Designing a minibinder for a Corallococcus STAS domain-containing protein

The target is a STAS domain-containing protein from Corallococcus.

Target sequence: MEPSSATVRTLTPTESELAGAGVPLLLADAQRAFSAGVTTLLLDLRRVSRLDARAADTLVRLARRAPGHVRLVLLSPAPSARFILQALRLKEIFEIHEDAAEVLRAAS

Starting binder sequence: SKEQLEMLAMLQAEAEGVKNPEYKAAVQKLAKQVEKAIKKSGEMGPFEWAEKVLKPIQEADEIIAAD

Folding the sequences together gives this model.
Amino acid sequence: MEPSSATVRTLTPTESELAGAGVPLLLADAQRAFSAGVTTLLLDLRRVSRLDARAADTLVRLARRAPGHVRLVLLSPAPSARFILQALRLKEIFEIHEDAAEVLRAAS
Amino acid sequence: SKEQLEMLAMLQAEAEGVKNPEYKAAVQKLAKQVEKAIKKSGEMGPFEWAEKVLKPIQEADEIIAAD
Repeated sequence: MEPSSATVRTLTPTESELAGAGVPLLLADAQRAFSAGVTTLLLDLRRVSRLDARAADTLVRLARRAPGHVRLVLLSPAPSARFILQALRLKEIFEIHEDAAEVLRAAS
Repeated sequence: SKEQLEMLAMLQAEAEGVKNPEYKAAVQKLAKQVEKAIKKSGEMGPFEWAEKVLKPIQEADEIIAAD
């Protein structure tokens, strides 16, 4: 029996995968992670400098697919992105962390 | 919240810059929808509220781009 083990999938979306032609690729990757039974999906946003309404919509669509037990994590969004995430109430859906190690330790 | 009101102010400022008067009126109407959603923010869960706010913002952005 291994349900206490943490299984983390990290995705590193490009700006195109968040708000452009790559959106279907990101959503498919997230769905594959959910179907594989991960306990945490981590989106690495360290290279993403801005989020617009299309990117926010993509994050909402991704979150709607997550099983209820899966932790959704955004890693290190830029300050301007943090403003938009706060304004759109997405921090009520996603955890925001600066260090992936903090996320992994919560799984014991 | 302060961030929500700032977001609304930015949309309203963008609406002021629209040159086509029919497009400007449409963007201003969409901004009023965002304002109403902000006032109801505490009455909905985050998924329903985000959908109500994001749709008019995206439609406004499209009209502004066409102007």

Every structure and binding outcome described here is computed rather than measured.

What does the binder edit Ile57Leu do to complex formation? Complex formation is predicted to be favoured, and this mutant becomes the baseline. Ile57, in helix 3, rests against the target's Ala53, whereas leucine only grazes Ala53 and Leu88. Next door, binder Gln58 gains contact with target Asp57. Moving the side chain's branch away from the backbone may suit the helix better while keeping the position nonpolar.

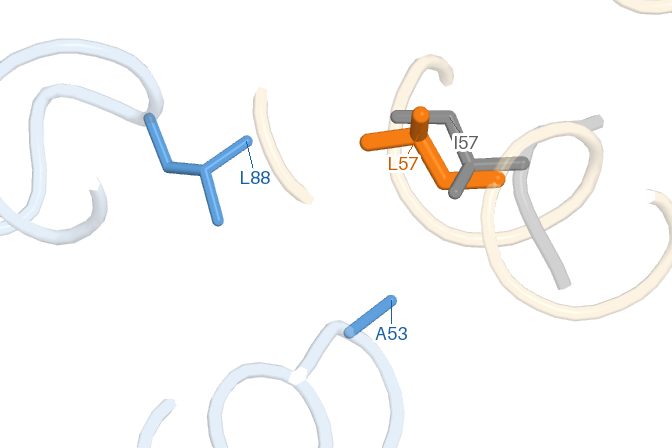
Ile57Leu beside target Ala53 and Leu88, with the old side chain gray, the new one orange and target residues blue. Here and below, any dashes link polar atoms that lie close in one sampled model; some don't hold up in repeat predictions, and the text doesn't count them.

Does Phe47Ile hurt binding? Yes, predicted binding suffers badly, so phenylalanine stays. From helix 3, its ring lies against the target's Val60, Ala63, Arg64 and Ile93. Isoleucine no longer reaches Val60, and binder Gln58 also loses its packing against target Arg54. The smaller, branched side chain probably cannot cover this largely nonpolar patch as a broad ring can.

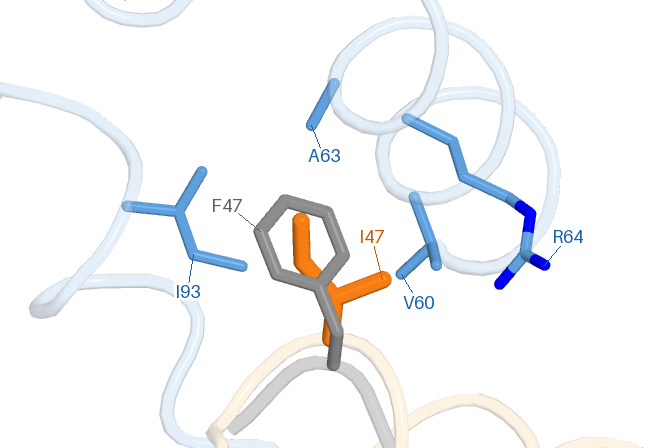
Phe47Ile with target Val60, Ala63, Arg64 and Ile93.

Is Val53Asp/Gln58Asn likely to gain or lose affinity? It is predicted to lose a great deal. In the baseline's helix 3, Val53 brushes target Leu88, and Gln58 meets target Ala53, Arg54 and Asp57. The mutant cannot be placed reliably on the target. A charge beside leucine could be costly, as could a shorter amide, but the pair does not separate these effects.

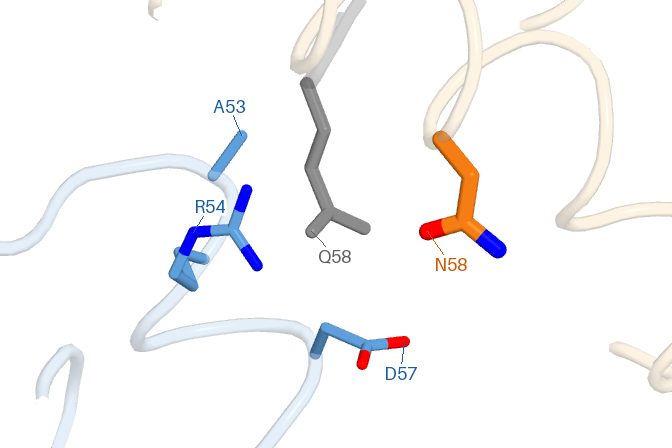
Gln58Asn laid onto the baseline's pose, with target Ala53, Arg54 and Asp57.

If Glu62Asp were made, would the binder lose grip? No, its modelled grip stays about the same, and the baseline keeps glutamate. Glu62, in helix 3, has no consistent target contact here. Aspartate forms a salt bridge with target Arg54, and binder Gln58 gains a hydrogen bond to that arginine. Such polar contacts may do little more than repay the cost of displacing water.

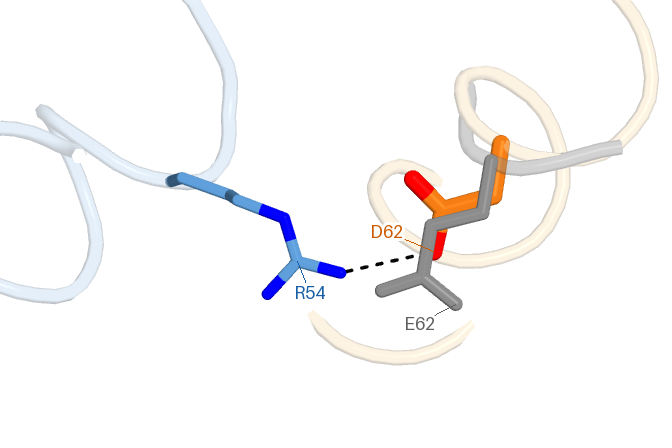
Glu62Asp with target Arg54.

Does Gln4Met help, hurt or make no difference? It is predicted to hurt severely. Gln4, in helix 1, sits against target Ala87 and hydrogen-bonds to its backbone. With methionine, no trustworthy arrangement of the complex emerges. Methionine has similar length but no amide to donate that bond, which suggests that the polar tip matters.

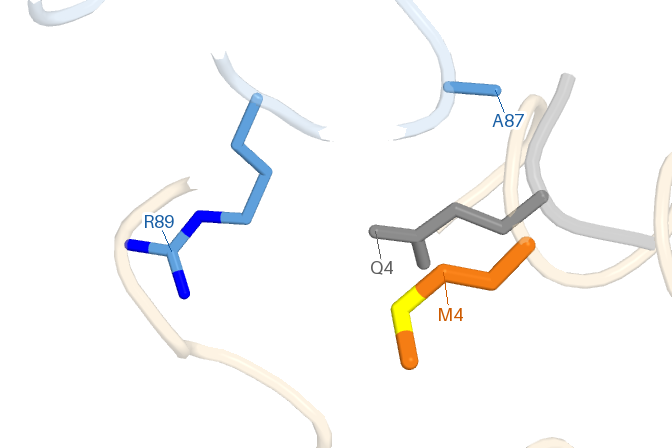
Gln4Met laid onto the baseline's pose, with target Ala87 and Arg89.

How does Met44Val affect complex formation? Complex formation is predicted to be strongly disfavoured. Met44, in the loop before helix 3, has a backbone hydrogen bond with target Arg89, while the mutant's placement is uncertain. That contact does not explain a side-chain preference, though valine's branching close to the backbone might distort the loop.

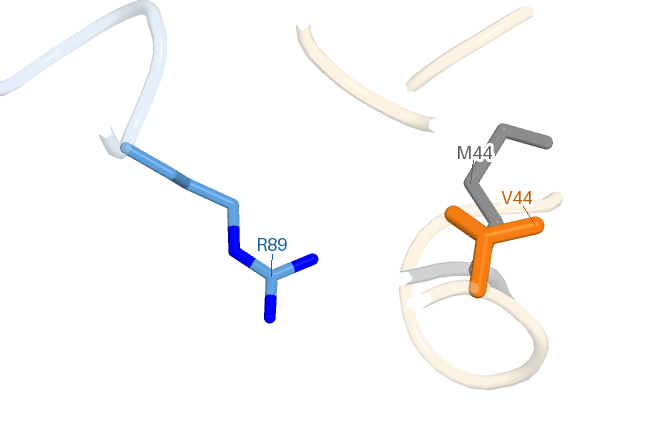
Met44Val with target Arg89.

Does Glu3Leu weaken binding? Yes, computed binding is much weaker. At this helix 1 position, both glutamate and leucine lie against the target's Phe83, Gln86 and Ala87, and binder Val53 even gains packing against target Leu88. The contacts do not account for the loss. One possibility is that glutamate's negative charge stabilizes the start of the helix.

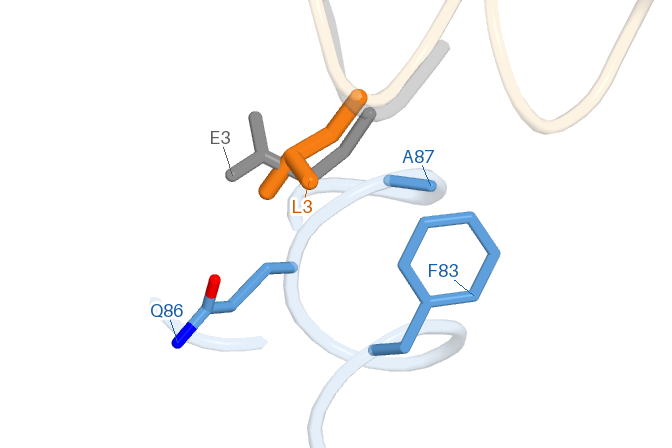
Glu3Leu with target Phe83, Gln86 and Ala87.

Should we expect Glu3Phe/Gln58His to gain or lose affinity? A large loss is predicted. Phenylalanine keeps glutamate's target partners, but histidine retains only target Arg54, giving up Ala53 and Asp57. Binder Gln4 loses its hydrogen bond to the target's Ala87 backbone, and binder Met7 comes away from target Leu88. Closer packing of binder Val53 on target Leu88, and binder Leu57 on target Ala53, does not compensate. Either edit or both could be responsible.

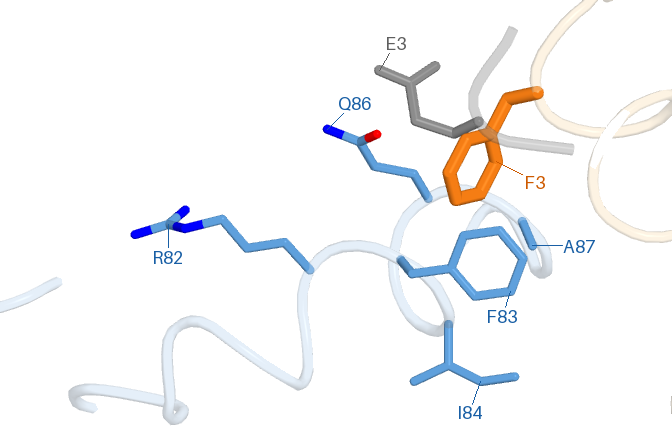
Glu3Phe with target Arg82, Phe83, Ile84, Gln86 and Ala87.

Would Phe47Glu/Gln58Ala loosen the binder's grip? Yes, its predicted grip loosens sharply. Phe47 ordinarily covers the target patch around Val60 and Ile93, and Gln58 spans target Ala53, Arg54 and Asp57. The mutant has no dependable binding position. Putting a charge on a largely nonpolar patch and trimming a long side chain to a methyl group are both plausible causes.

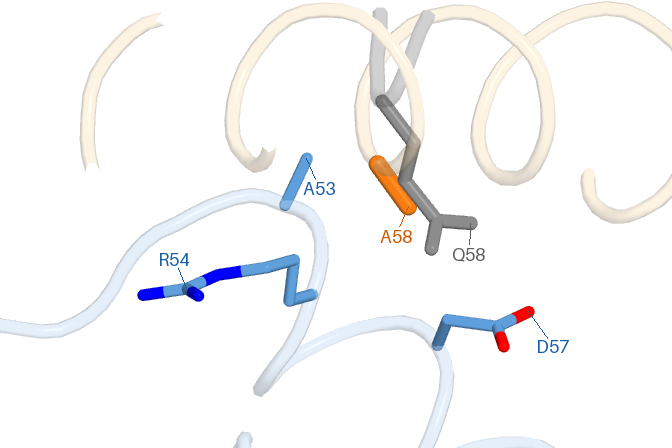
Gln58Ala with target Ala53, Arg54 and Asp57.

Is Leu57Phe helpful, harmful or neutral? Very harmful, according to the prediction. Binder Leu57 makes only glancing contact with target Ala53 and Leu88, and phenylalanine leaves the docking unresolved. Light contact need not mean spare room: the rigid ring may crowd either the interface or the binder's own helices.

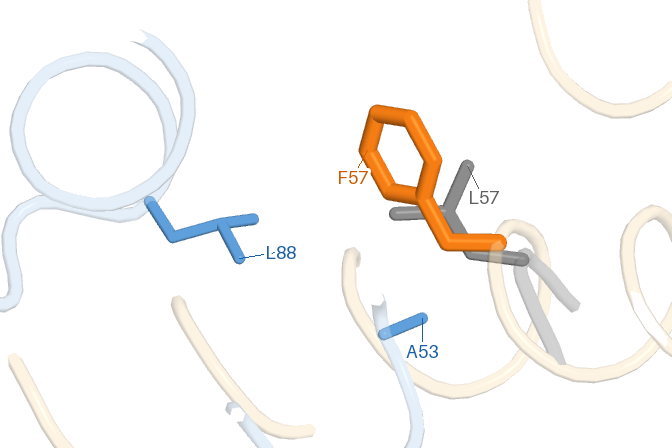
Leu57Phe with target Ala53 and Leu88.

What happens to complex formation with Leu57Gln? It is predicted to be heavily disfavoured. A polar amide replaces the hydrocarbon near target Ala53 and Leu88, and again no reliable complex results. Taken together, isoleucine, phenylalanine and glutamine suggest that this position needs leucine's shape as well as its nonpolar character.

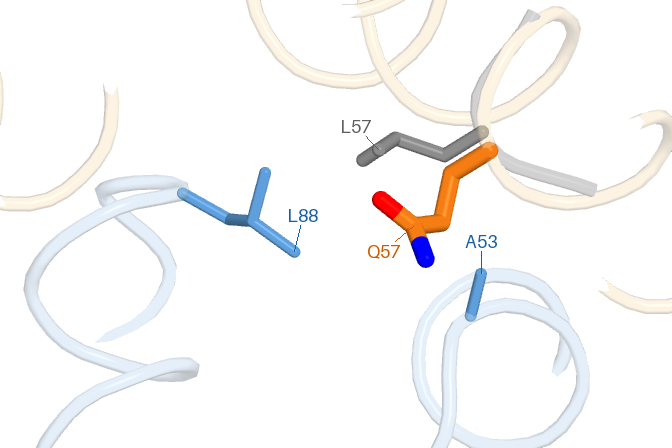
Leu57Gln with target Ala53 and Leu88.

Does Gln58Ser hurt binding? Yes, predicted binding falls steeply, and the baseline still carries only Ile57Leu. Glutamine lies across the target's Ala53, Arg54 and Asp57, whereas serine just skims Ala53 and Arg54. Because this edit comes alone, it shows that position 58 matters in itself, probably because a short side chain cannot span the gap.

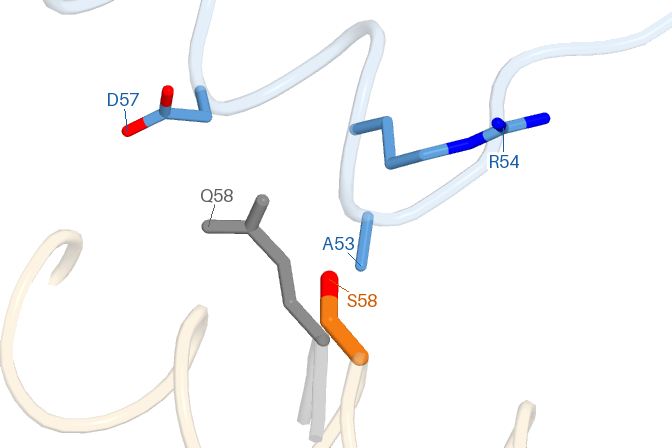
Gln58Ser with target Ala53, Arg54 and Asp57.

Is affinity likely to rise or fall with Glu6Gln/Gln58Met? It is predicted to rise, and both edits join the baseline. In helix 1, Gln6 rests on target Phe83 as glutamate does, while Met58 keeps target Ala53, Arg54 and Asp57. The partners are unchanged, so the explanation may be chemical. Removing a charge beside an aromatic ring could help, as could offering a long nonpolar side chain to target Ala53, but neither edit can be credited alone.

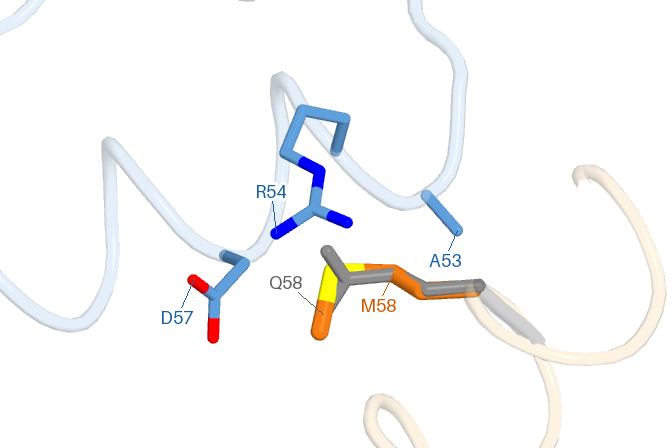
Gln58Met with target Ala53, Arg54 and Asp57.

If Trp49Phe were made, would the binder lose its hold? No, its modelled hold tightens, and the edit is carried forward. Either ring at this helix 3 position meets the target's Leu88 and Arg89, but with phenylalanine, binder Val53 also settles against Leu88. The smaller ring may let the helix seat more snugly.

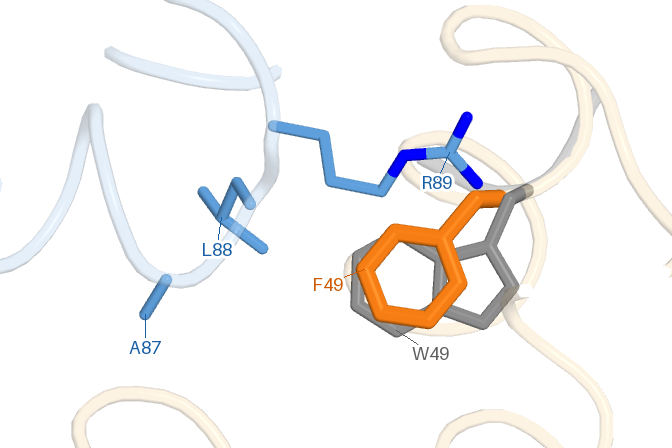
Trp49Phe with target Ala87, Leu88 and Arg89.

Does Gly45Tyr help, hurt or change nothing? It is predicted to hurt greatly. In the binder's loop, glycine and tyrosine alike scarcely reach target Arg89. However, Ser41 in helix 2 loses a hydrogen bond to that arginine, and binder Glu51 loses its packing against target Val60. Glycine may permit a backbone turn that tyrosine cannot easily adopt, so the edit could shift residues on both sides.

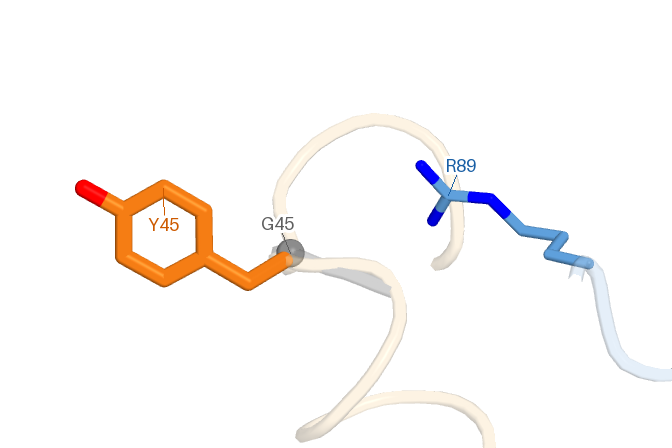
Gly45Tyr with target Arg89.

How does complex formation respond to Phe49Trp/Met58Asn? It is predicted to be much less favourable, so neither edit is kept. Tryptophan touches target Ala87 as well as Leu88 and Arg89. Asparagine keeps target Ala53 and Arg54 and hydrogen-bonds to the Arg54 backbone, but loses Asp57. Also lost are binder Ser41's hydrogen bond to Arg89, binder Val53's packing against Leu88, and the salt bridge that binder Glu62 makes with Arg54 in this baseline. Restoring tryptophan undoes an earlier gain, and shortening position 58 probably adds to the cost.

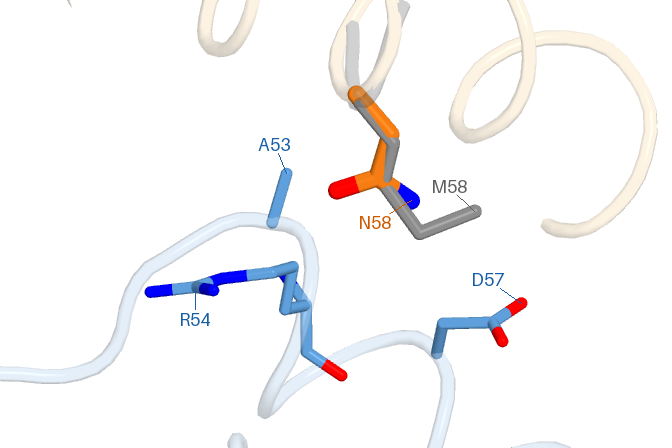
Met58Asn with target Ala53, Arg54 and Asp57.

The best design overall is Glu6Gln/Trp49Phe/Ile57Leu/Gln58Met. It is predicted to bind far better than the starting design, with a confidently modelled interface.

Final binder sequence: SKEQLQMLAMLQAEAEGVKNPEYKAAVQKLAKQVEKAIKKSGEMGPFEFAEKVLKPLMEADEIIAAD

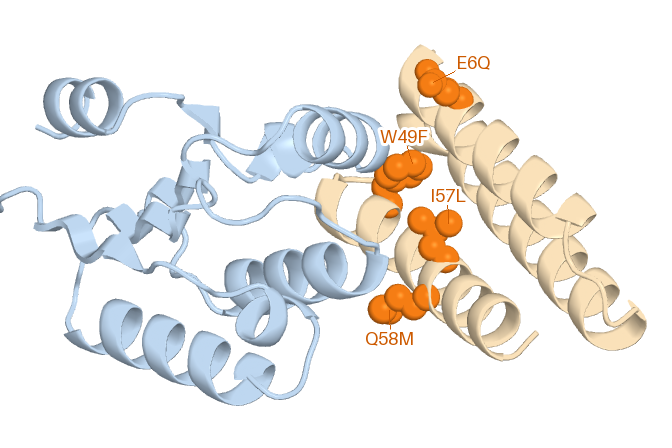
The whole final complex, with the target pale blue, the binder pale orange and side chains that differ from the start as orange spheres.

The predictions favour a binder whose helix 3 presents closely fitted nonpolar side chains. Pro46 meets target Glu92 and Ile93, and the ring of Phe47 covers the patch around target Val60. Binder Phe49, Val53 and Leu54 gather around target Leu88, with phenylalanine preferred to tryptophan at 49. Leucine is the best residue tried at 57, and position 58 appears to want a long, flexible side chain such as methionine to reach target Ala53, Arg54 and Asp57.

In helix 1, they favour keeping Glu3 and the hydrogen-bonding Gln4, with Gln6 and Met10 against target Phe83, and Met7 against target Ala87 and Leu88. Binder Ser41 and Met44 hold target Arg89, with glycine preferred to tyrosine at loop position 45, while binder Glu51 and Glu62 form salt bridges with target Arg64 and Arg54, respectively. Several of these positions are never varied, so their roles rest on modelled contacts alone.

The predictions argue against shortening binder positions 47 or 58, placing a ring or an amide at 57, making 3 or 4 hydrophobic, or putting valine at 44 or tyrosine at 45. An extra hydrogen bond or salt bridge does not by itself ensure better predicted binding.